# Editing a minibinder against a phenylalanine–tRNA ligase

How does a small protein grip a surface where charged and oily side chains lie close together? Polar groups need partners to replace the water they lose, while nonpolar groups need a close fit. That is the problem posed by this site of helices, strands and loops on phenylalanine–tRNA ligase from Gualtarvirus.

Target sequence: MASGDFSVINTNLIISALDYYKDNFKPLSVPTYITEKHNRKTAGNHKLLKHDNLTYVGSAEQSFIQMYEEGLLKDGAYCAITPCHRDEVLDETHLEVFLKLELIIIGKNETDYVLGEALRFFSQECGNSFMSIEPSGNRNDEMDIIINGIEVGSYGSDIMSDGKIYTYGTGLAEPRFSYAITKGN

Starting binder, 94 residues: MKRKFKFLIRVVKLLIDYVENPDKGNVKLPSGKPFKNYADAVMSFLGYVSRFVSEVDDDELDEEEKELREELKETAEELKKLVEKVIEKRKKRR

Predicted structure:
Amino acid sequence: MASGDFSVINTNLIISALDYYKDNFKPLSVPTYITEKHNRKTAGNHKLLKHDNLTYVGSAEQSFIQMYEEGLLKDGAYCAITPCHRDEVLDETHLEVFLKLELIIIGKNETDYVLGEALRFFSQECGNSFMSIEPSGNRNDEMDIIINGIEVGSYGSDIMSDGKIYTYGTGLAEPRFSYAITKGN
Amino acid sequence: MKRKFKFLIRVVKLLIDYVENPDKGNVKLPSGKPFKNYADAVMSFLGYVSRFVSEVDDDELDEEEKELREELKETAEELKKLVEKVIEKRKKRR
Repeated sequence: MASGDFSVINTNLIISALDYYKDNFKPLSVPTYITEKHNRKTAGNHKLLKHDNLTYVGSAEQSFIQMYEEGLLKDGAYCAITPCHRDEVLDETHLEVFLKLELIIIGKNETDYVLGEALRFFSQECGNSFMSIEPSGNRNDEMDIIINGIEVGSYGSDIMSDGKIYTYGTGLAEPRFSYAITKGN
Repeated sequence: MKRKFKFLIRVVKLLIDYVENPDKGNVKLPSGKPFKNYADAVMSFLGYVSRFVSEVDDDELDEEEKELREELKETAEELKKLVEKVIEKRKKRR
């Protein structure tokens, strides 16, 4: 199990993704650790890595949910580049850290639009790699983009605690995307 | 099931729009390898759509859902033909 995921981040690609998405998704800075309550909404049974009485996010999706439910965001389209942490269940010293540009649309289900925009971006950037779209193993309507057998993005919709619908999507996750395209070349 | 059919139809129609309008949006679908990447993804998705449609039990669908299933089949076939046509044209230019 290589630890190189967070040591090989293509910063130019992160910049390119932001340039691509920023015209239609307002860039924000979001919290990197949030309450367990908000984090658990999307984390299921995964262990949450703690920072004092808060928990590290696995994506900016959880950060956007907390901001919206605290009254800090209104309907609209946003994106954020966020360091994300995931803890492996097998070993308390194992930590995966990555950088993710997350997309959200609050107030609408536009999964098709967000998926389509990600396809356009990735088709330009994935070189000789094989790219596919597959339904996720989750609920209906969630679709994944797969490159060389590796999930590089997920796209779907969900609801806030007050019933407000939102759309989520991966704009880019590094170093996972770079790893995916290197594996196929 | 109405929501699933409607969603899949919207995705197929978006993909048709991208093939027919390659210069729209922030990223163009350039010729060559980037289009092949897009086409590969589209063909994999159409495989999923075909399996989904074939596996749905007719007895579990109301009339609107049967109409949506047929619309999905027709729209998916349109996209497939469109992608194949573009691939063939690009081969002839080389």

All structures and effects on binding described here come from computation, not experiment. Each round edits the binder and compares the result with the running best, initially the starting design.

## Round 1: Lys4 to Gln, Phe45 to Met

Q: What follows from editing one position in each of the binder's first two helices?

A: A predicted loss, so the starting design stays. Lys4 only grazes the target's Asp141, whereas Phe45 rests on its Ile133 and Met143. The variant cannot be placed reliably. Flexible methionine may fill that oily patch less well than a ring.

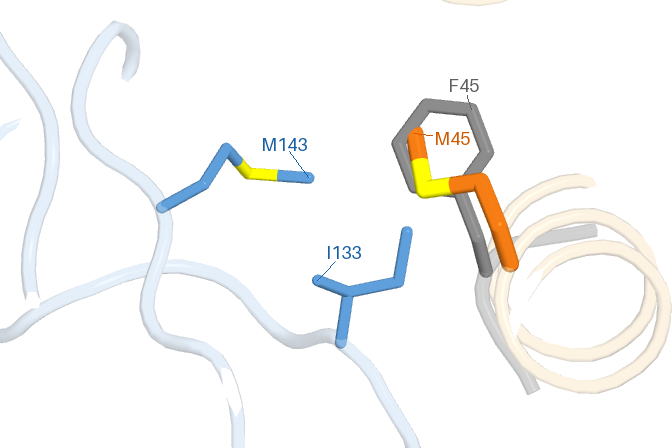
Phe45 to Met beside target Ile133 and Met143, with the old side chain gray, the new one orange and target residues blue. Here and below, any dashes link polar atoms that lie close in one sampled model; only those that persist from model to model count as bonds in the text.

## Round 2: Arg3 to Leu, Asp40 to Leu

Q: What happens when two charged residues become leucines?

A: The predicted loss is large, and both edits are dropped. Arg3 in helix 1 brushes target Asp141, and Asp40 in helix 2 lies against target Phe130. Leucine might seem a natural neighbour for that ring, but the variant's position is too uncertain to explain the result.

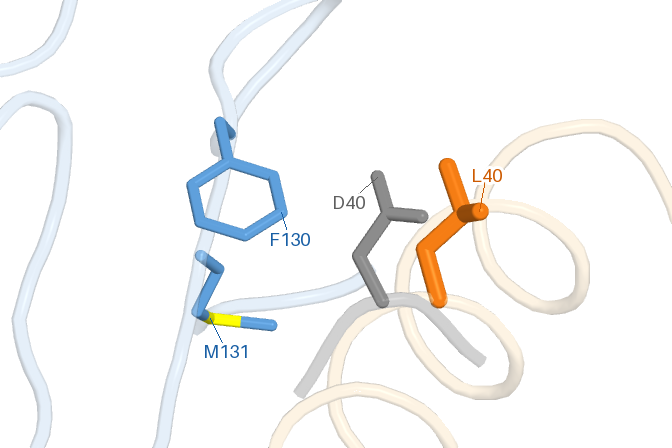
Asp40 to Leu near target Phe130 and Met131.

## Round 3: Phe7 to His, Pro34 to Leu

Q: How does the binder take a different ring and one less proline?

A: With a large predicted loss, leaving the running best unchanged. Phe7 in helix 1 touches the target's Thr111, Asp112, Asp141 and Met143, while Pro34 in helix 2 skims its Ser123 and Gln124. No dependable complex emerges. Smaller, more polar histidine may cover Phe7's patch poorly.

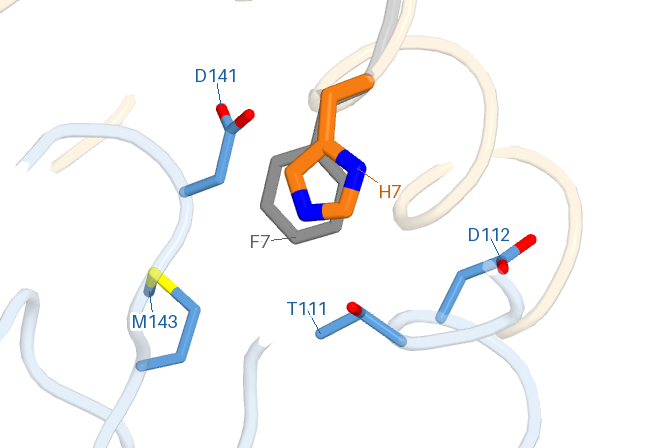
Phe7 to His, overlaid on the earlier pose, with target Thr111, Asp112, Asp141 and Met143.

## Round 4: Tyr38 to His, Ser44 to Tyr

Q: What comes of two edits along helix 2?

A: They bring a large predicted loss and are discarded. Tyr38 lightly touches target Ser123 and Met131. Ser44 sits against target Ser132 and hydrogen-bonds to the Ile133 backbone. The new arrangement is uncertain, but tyrosine may be too bulky so close to a strand.

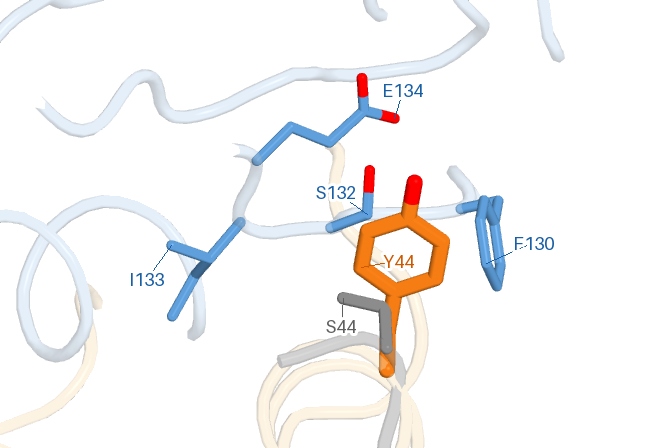
Ser44 to Tyr, overlaid on the earlier pose, with target Ser132 and Ile133.

## Round 5: Arg3 to Gln, Ser44 to Asp

Q: What does shifting the binder's charge toward negative do?

A: It gives a large predicted loss, with no trustworthy placement, and neither edit stays. Glutamine removes a positive charge near target Asp141. Aspartate, unlike serine, normally cannot donate a side-chain hydrogen bond, which may matter against the target's Ile133 backbone.

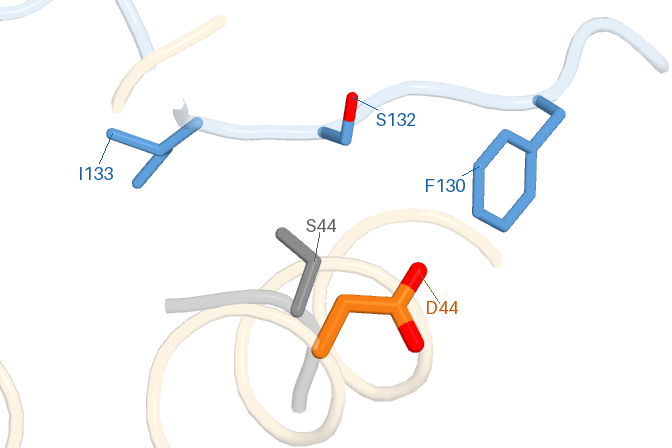
Ser44 to Asp, overlaid on the earlier pose, with target Phe130, Ser132 and Ile133.

## Round 6: Arg10 to Met, Asn26 to Asp

Q: How does a helix 1 edit combine with a loop edit?

A: A large predicted loss rules the pair out. Arg10 forms a salt bridge with target Asp112, which methionine cannot do. Asn26, in the loop, grazes target Asp23 and Asn24, where a new negative charge could be repelled. Without a reliable model of the complex, either explanation remains possible.

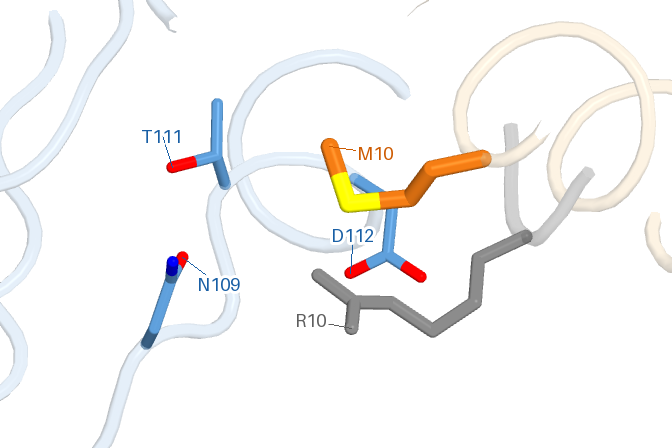
Arg10 to Met near target Asn109, Thr111 and Asp112.

## Round 7: Asn26 to Phe, Ser44 to Asp

Q: What happens with a ring in the loop and an acid in helix 2?

A: The result is a large predicted loss, and the start remains the running best. Phenylalanine replaces a polar group near target Asp23 and Asn24, though where the variant sits is unclear. Asp44 has now lost with two different partners, which casts suspicion on it without isolating it.

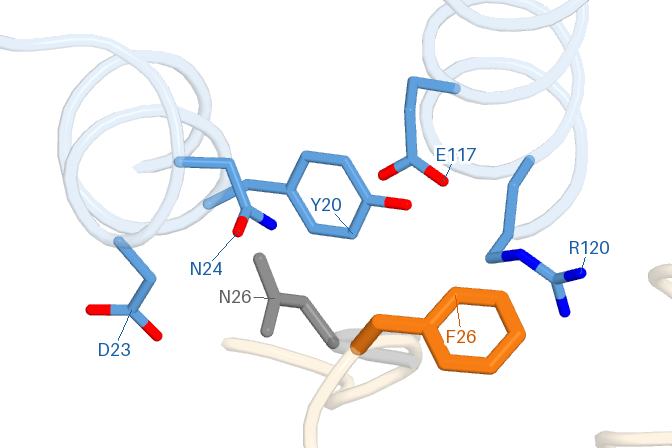
Asn26 to Phe near target Tyr20, Asp23, Asn24, Glu117 and Arg120.

## Round 8: Phe7 to Pro, Tyr18 to Trp

Q: What follows from replacing two aromatic residues in helix 1?

A: A large predicted loss, so both are set aside. Tyr18 lies on the target's Gly116 and Arg120 and hydrogen-bonds to its Glu117. The variant finds no convincing position. Tryptophan lacks tyrosine's hydroxyl, while proline removes Phe7's broad surface and may distort the helix.

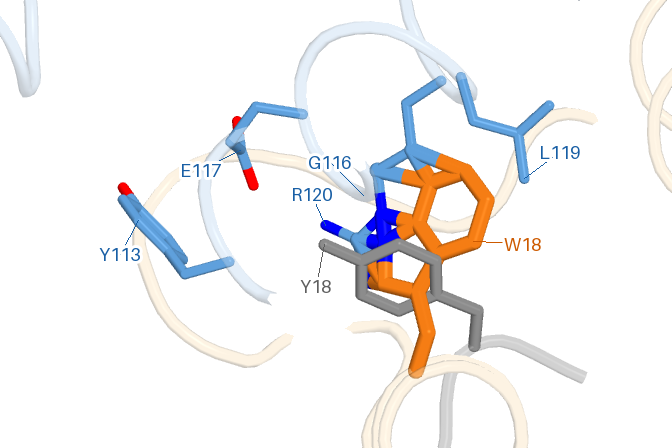
Tyr18 to Trp near target Gly116, Glu117 and Arg120.

## Round 9: Phe7 to Thr, Asn26 to His

Q: How do threonine and histidine fare at these positions?

A: They produce a predicted loss and are not kept. His26 hydrogen-bonds to target Asn24 and Glu117, binder Val11 reaches target Leu115, and binder Lys33 bonds to target Asn128. Yet Thr7 retains only target Asp141 among Phe7's partners. The lost packing seems to outweigh the additions.

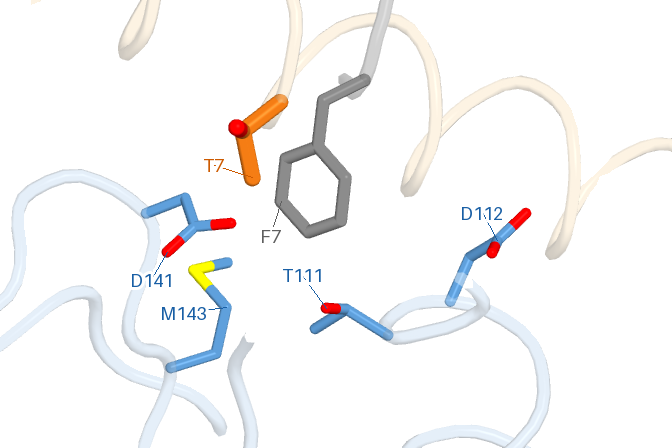
Phe7 to Thr with target Thr111, Asp112, Asp141 and Met143.

## Round 10: Lys33 to His, Tyr48 to Asn

Q: What do edits at both ends of helix 2's contact face do?

A: Together they cause a large predicted loss and go no further. Lys33 lies along target Gly127 and Asn128, and Tyr48 covers target Pro135. The new contacts cannot be established, but aromatic rings pack well on proline, and asparagine probably offers too little surface.

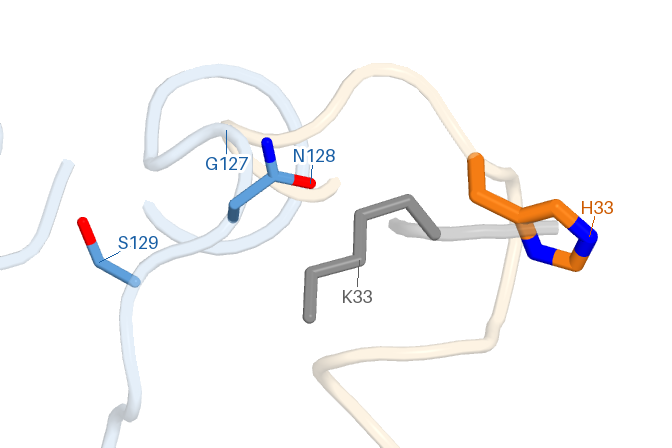
Lys33 to His, overlaid on the earlier pose, with target Gly127, Asn128 and Ser129.

## Round 11: Val27 to Ser, Ala41 to Gly

Q: What happens when two side chains shrink?

A: A predicted loss leaves the running best in place. The loop's Val27 nestles against target Tyr20 and Arg120. Ala41 in helix 2 touches target Met131 and Ile133, with a backbone-to-backbone hydrogen bond to Met131. The variant's placement is doubtful; both edits remove nonpolar surface, and glycine may loosen the helix.

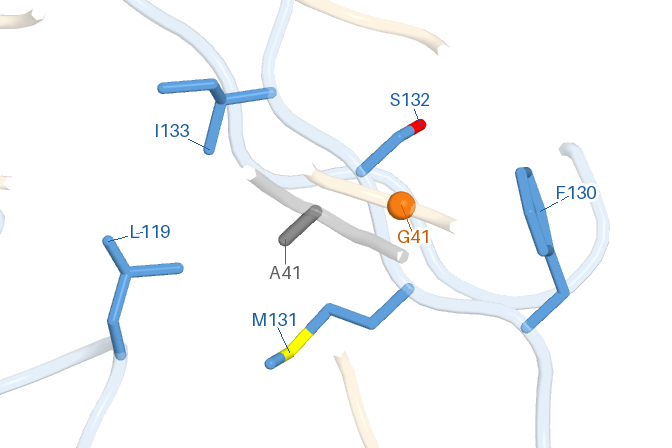
Ala41 to Gly beside target Met131, Ser132 and Ile133.

## Round 12: Pro22 to Gln, Lys33 to Pro

Q: What comes of removing one proline and adding another?

A: The pair is rejected with a large predicted loss. Pro22 in the loop only brushes target Arg120, while Lys33 meets target Gly127 and Asn128. No clear binding arrangement appears. Both edits alter backbone flexibility, which may unsettle the loop or the start of helix 2.

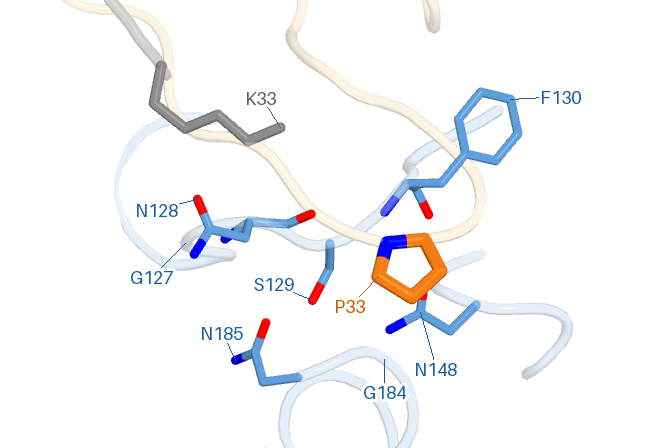
Lys33 to Pro, overlaid on the earlier pose, near target Gly127, Asn128 and Ser129.

## Round 13: Pro30 to Arg, Asp40 to Ala

Q: How does the binder respond to adding a base and removing an acid?

A: With a predicted gain, making this the new running best. Loop position 30 has no lasting target contact either way, and Ala40 touches target Phe130 as aspartate did. Binder Pro34 now rests on target Gln124, while Lys33 leaves target Asn128. Given the earlier loss with leucine, a small, uncharged residue may suit position 40, though Arg30 could contribute too.

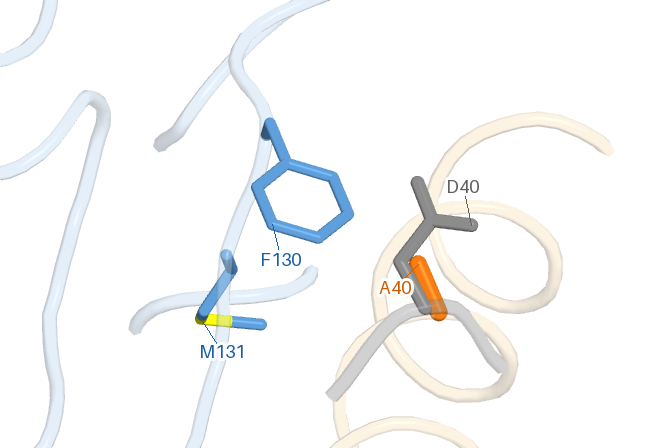
Asp40 to Ala near target Phe130 and Met131.

## Round 14: Lys33 to Gln, Tyr38 to Phe

Q: What follows when helix 2 sheds a charge and a hydroxyl?

A: A large predicted gain, and both edits carry forward. Lys33 only rests on target Gly127, whereas Gln33 hydrogen-bonds to its backbone and touches target Asn128. Phe38 keeps tyrosine's contact with target Leu119, an oily neighbour that may favor the plain ring. Binder Lys4 and Phe7 also pick up target Asn140 and Asp141, respectively. Neither edit can claim the credit alone.

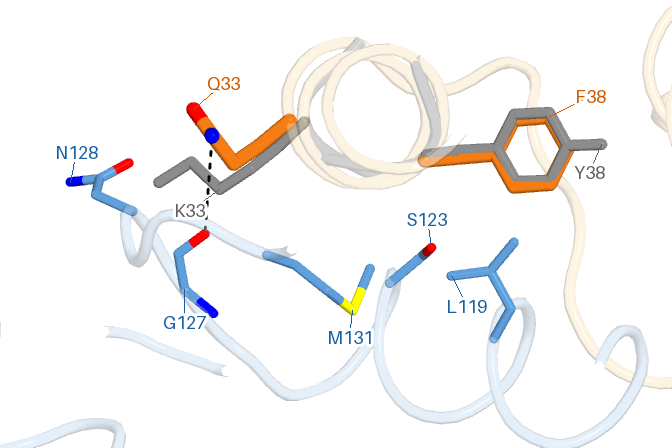
Lys33 to Gln and Tyr38 to Phe with target Leu119, Gly127 and Asn128.

## Round 15: Leu29 to Pro, Ala41 to Ile

Q: What do a stiffer loop and a larger side chain at 41 do?

A: They yield a large predicted loss and are dropped. Leu29 leans on target Arg120, and Ala41 now fits against target Leu119, Met131 and Ile133. The variant has no credible placement. With glycine also appearing in a loss, position 41 may need something just alanine's size.

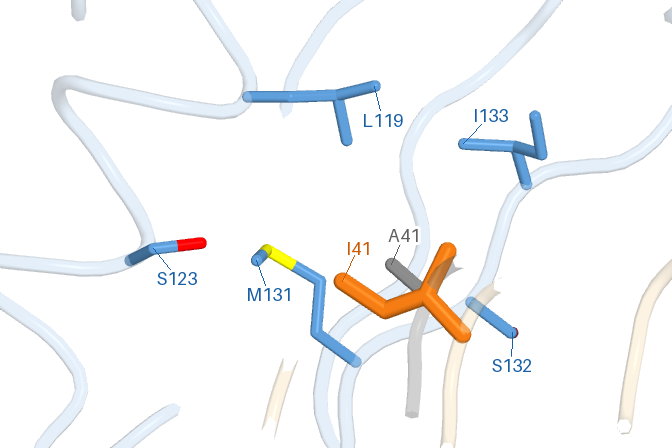
Ala41 to Ile beside target Leu119, Met131 and Ile133.

## Round 16: Phe7 to Tyr, Leu14 to Gly

Q: How does helix 1 take an added hydroxyl and a deleted side chain?

A: The predicted loss is large, so the running best stands. Tyr7 hydrogen-bonds to the backbone of target Asp141 and Met143 but loses target Thr111 and Asp112. Leu14 skims the target's Asp112, Tyr113 and Gly116; glycine skims only Asp112. Binder Lys4 and Val11 also lose contacts, suggesting that the helix sits less snugly.

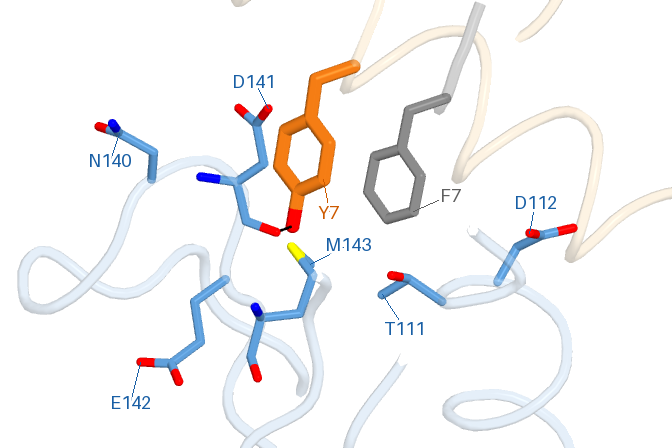
Phe7 to Tyr with target Thr111, Asp112, Asp141 and Met143.

## Round 17: Leu14 to Thr, Pro34 to Ile

Q: What happens with a branched residue placed in each helix?

A: A predicted gain makes this the running best. Thr14 touches and hydrogen-bonds to target Asp112, which leucine only grazed. Ile34 extends proline's contact with target Gln124 to Ser123, and binder Ala41 gains target Ser132. Together these apparently outweigh contacts lost by the binder's Lys4, Val11 and Asn26.

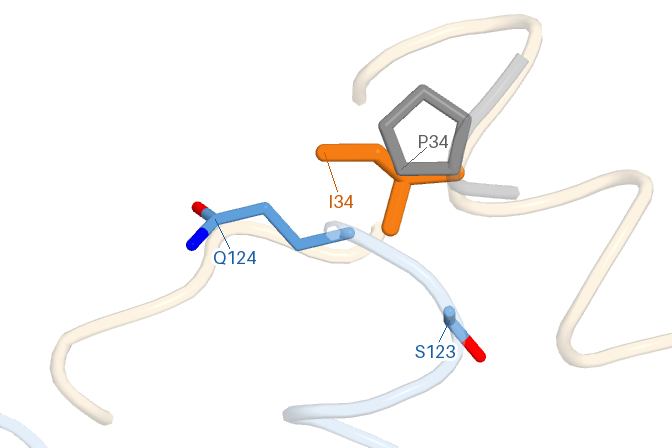
Pro34 to Ile against target Ser123 and Gln124.

## Round 18: Asn37 to His, Phe45 to Leu

Q: What comes of exchanging an amide and a ring in helix 2?

A: A large predicted loss, and neither edit is kept. Asn37 hydrogen-bonds to the backbone of target Ser123 and Gly127, while Phe45 covers target Ile133 and Met143. The variant docks differently, with His37 at target Pro27, Leu28 and Ser29, and Leu45 on target Pro83. One or both original residues probably help hold the binder in place.

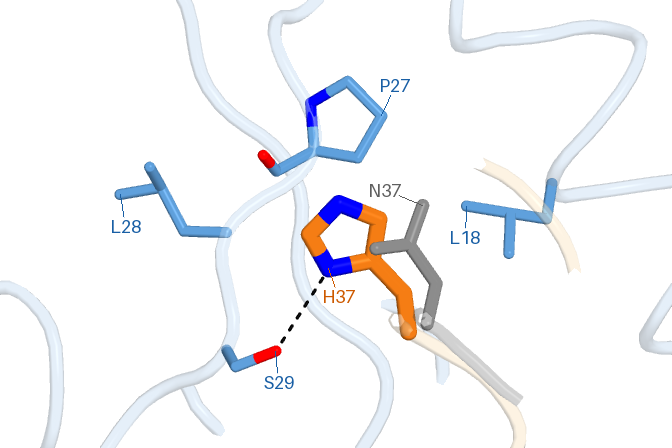
Asn37 to His, with the old binder overlaid on the new pose, near target Pro27, Leu28 and Ser29.

## The final design

The overall best is the round 17 design, a large predicted gain over the start with a confidently modelled interface. It carries Leu14 to Thr, Pro30 to Arg, Lys33 to Gln, Pro34 to Ile, Tyr38 to Phe and Asp40 to Ala.

Final sequence: MKRKFKFLIRVVKTLIDYVENPDKGNVKLRSGQIFKNFAAAVMSFLGYVSRFVSEVDDDELDEEEKELREELKETAEELKKLVEKVIEKRKKRR

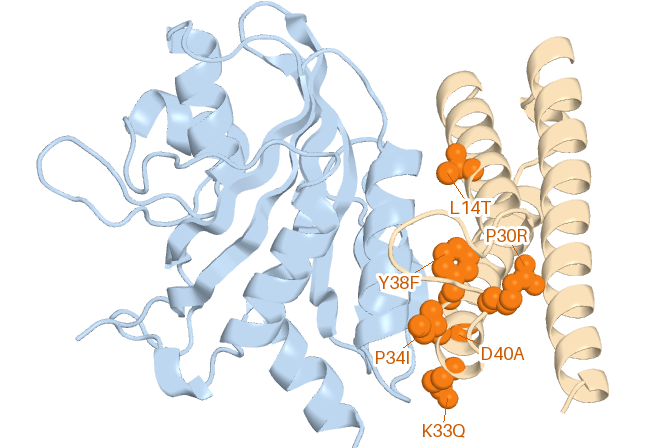
The final complex, target pale blue and binder pale orange, with side chains that differ from the start as orange spheres.

## What does this target want from a binder?

Because edits come in pairs, single-position preferences are inferences. The predictions favor aromatic binder residues over the target's nonpolar surfaces: Phe7 and Phe45 at Met143, Phe38 at Leu119 and Tyr48 at Pro135. Binder Tyr18, Val27 and Leu29 gather around target Arg120, and Ile34 covers target Ser123 and Gln124.

They also favor well-placed polar groups. The binder's Arg10 and Thr14 engage target Asp112, its Arg3 pairs with target Asp141, and its Tyr18 bonds to target Glu117. Binder amides Gln33 and Asn37 meet the target's stretch from Ser123 to Asn128. Against the target's Phe130 to Ile133, small residues fare best: Ala40, Ala41 and Ser44.

The predictions argue against replacing Phe7 or Phe45, adding bulk at 40, 41 or 44, putting an acid at 44, introducing glycine or proline into the contacting helices, and trading broad packing for extra hydrogen bonds.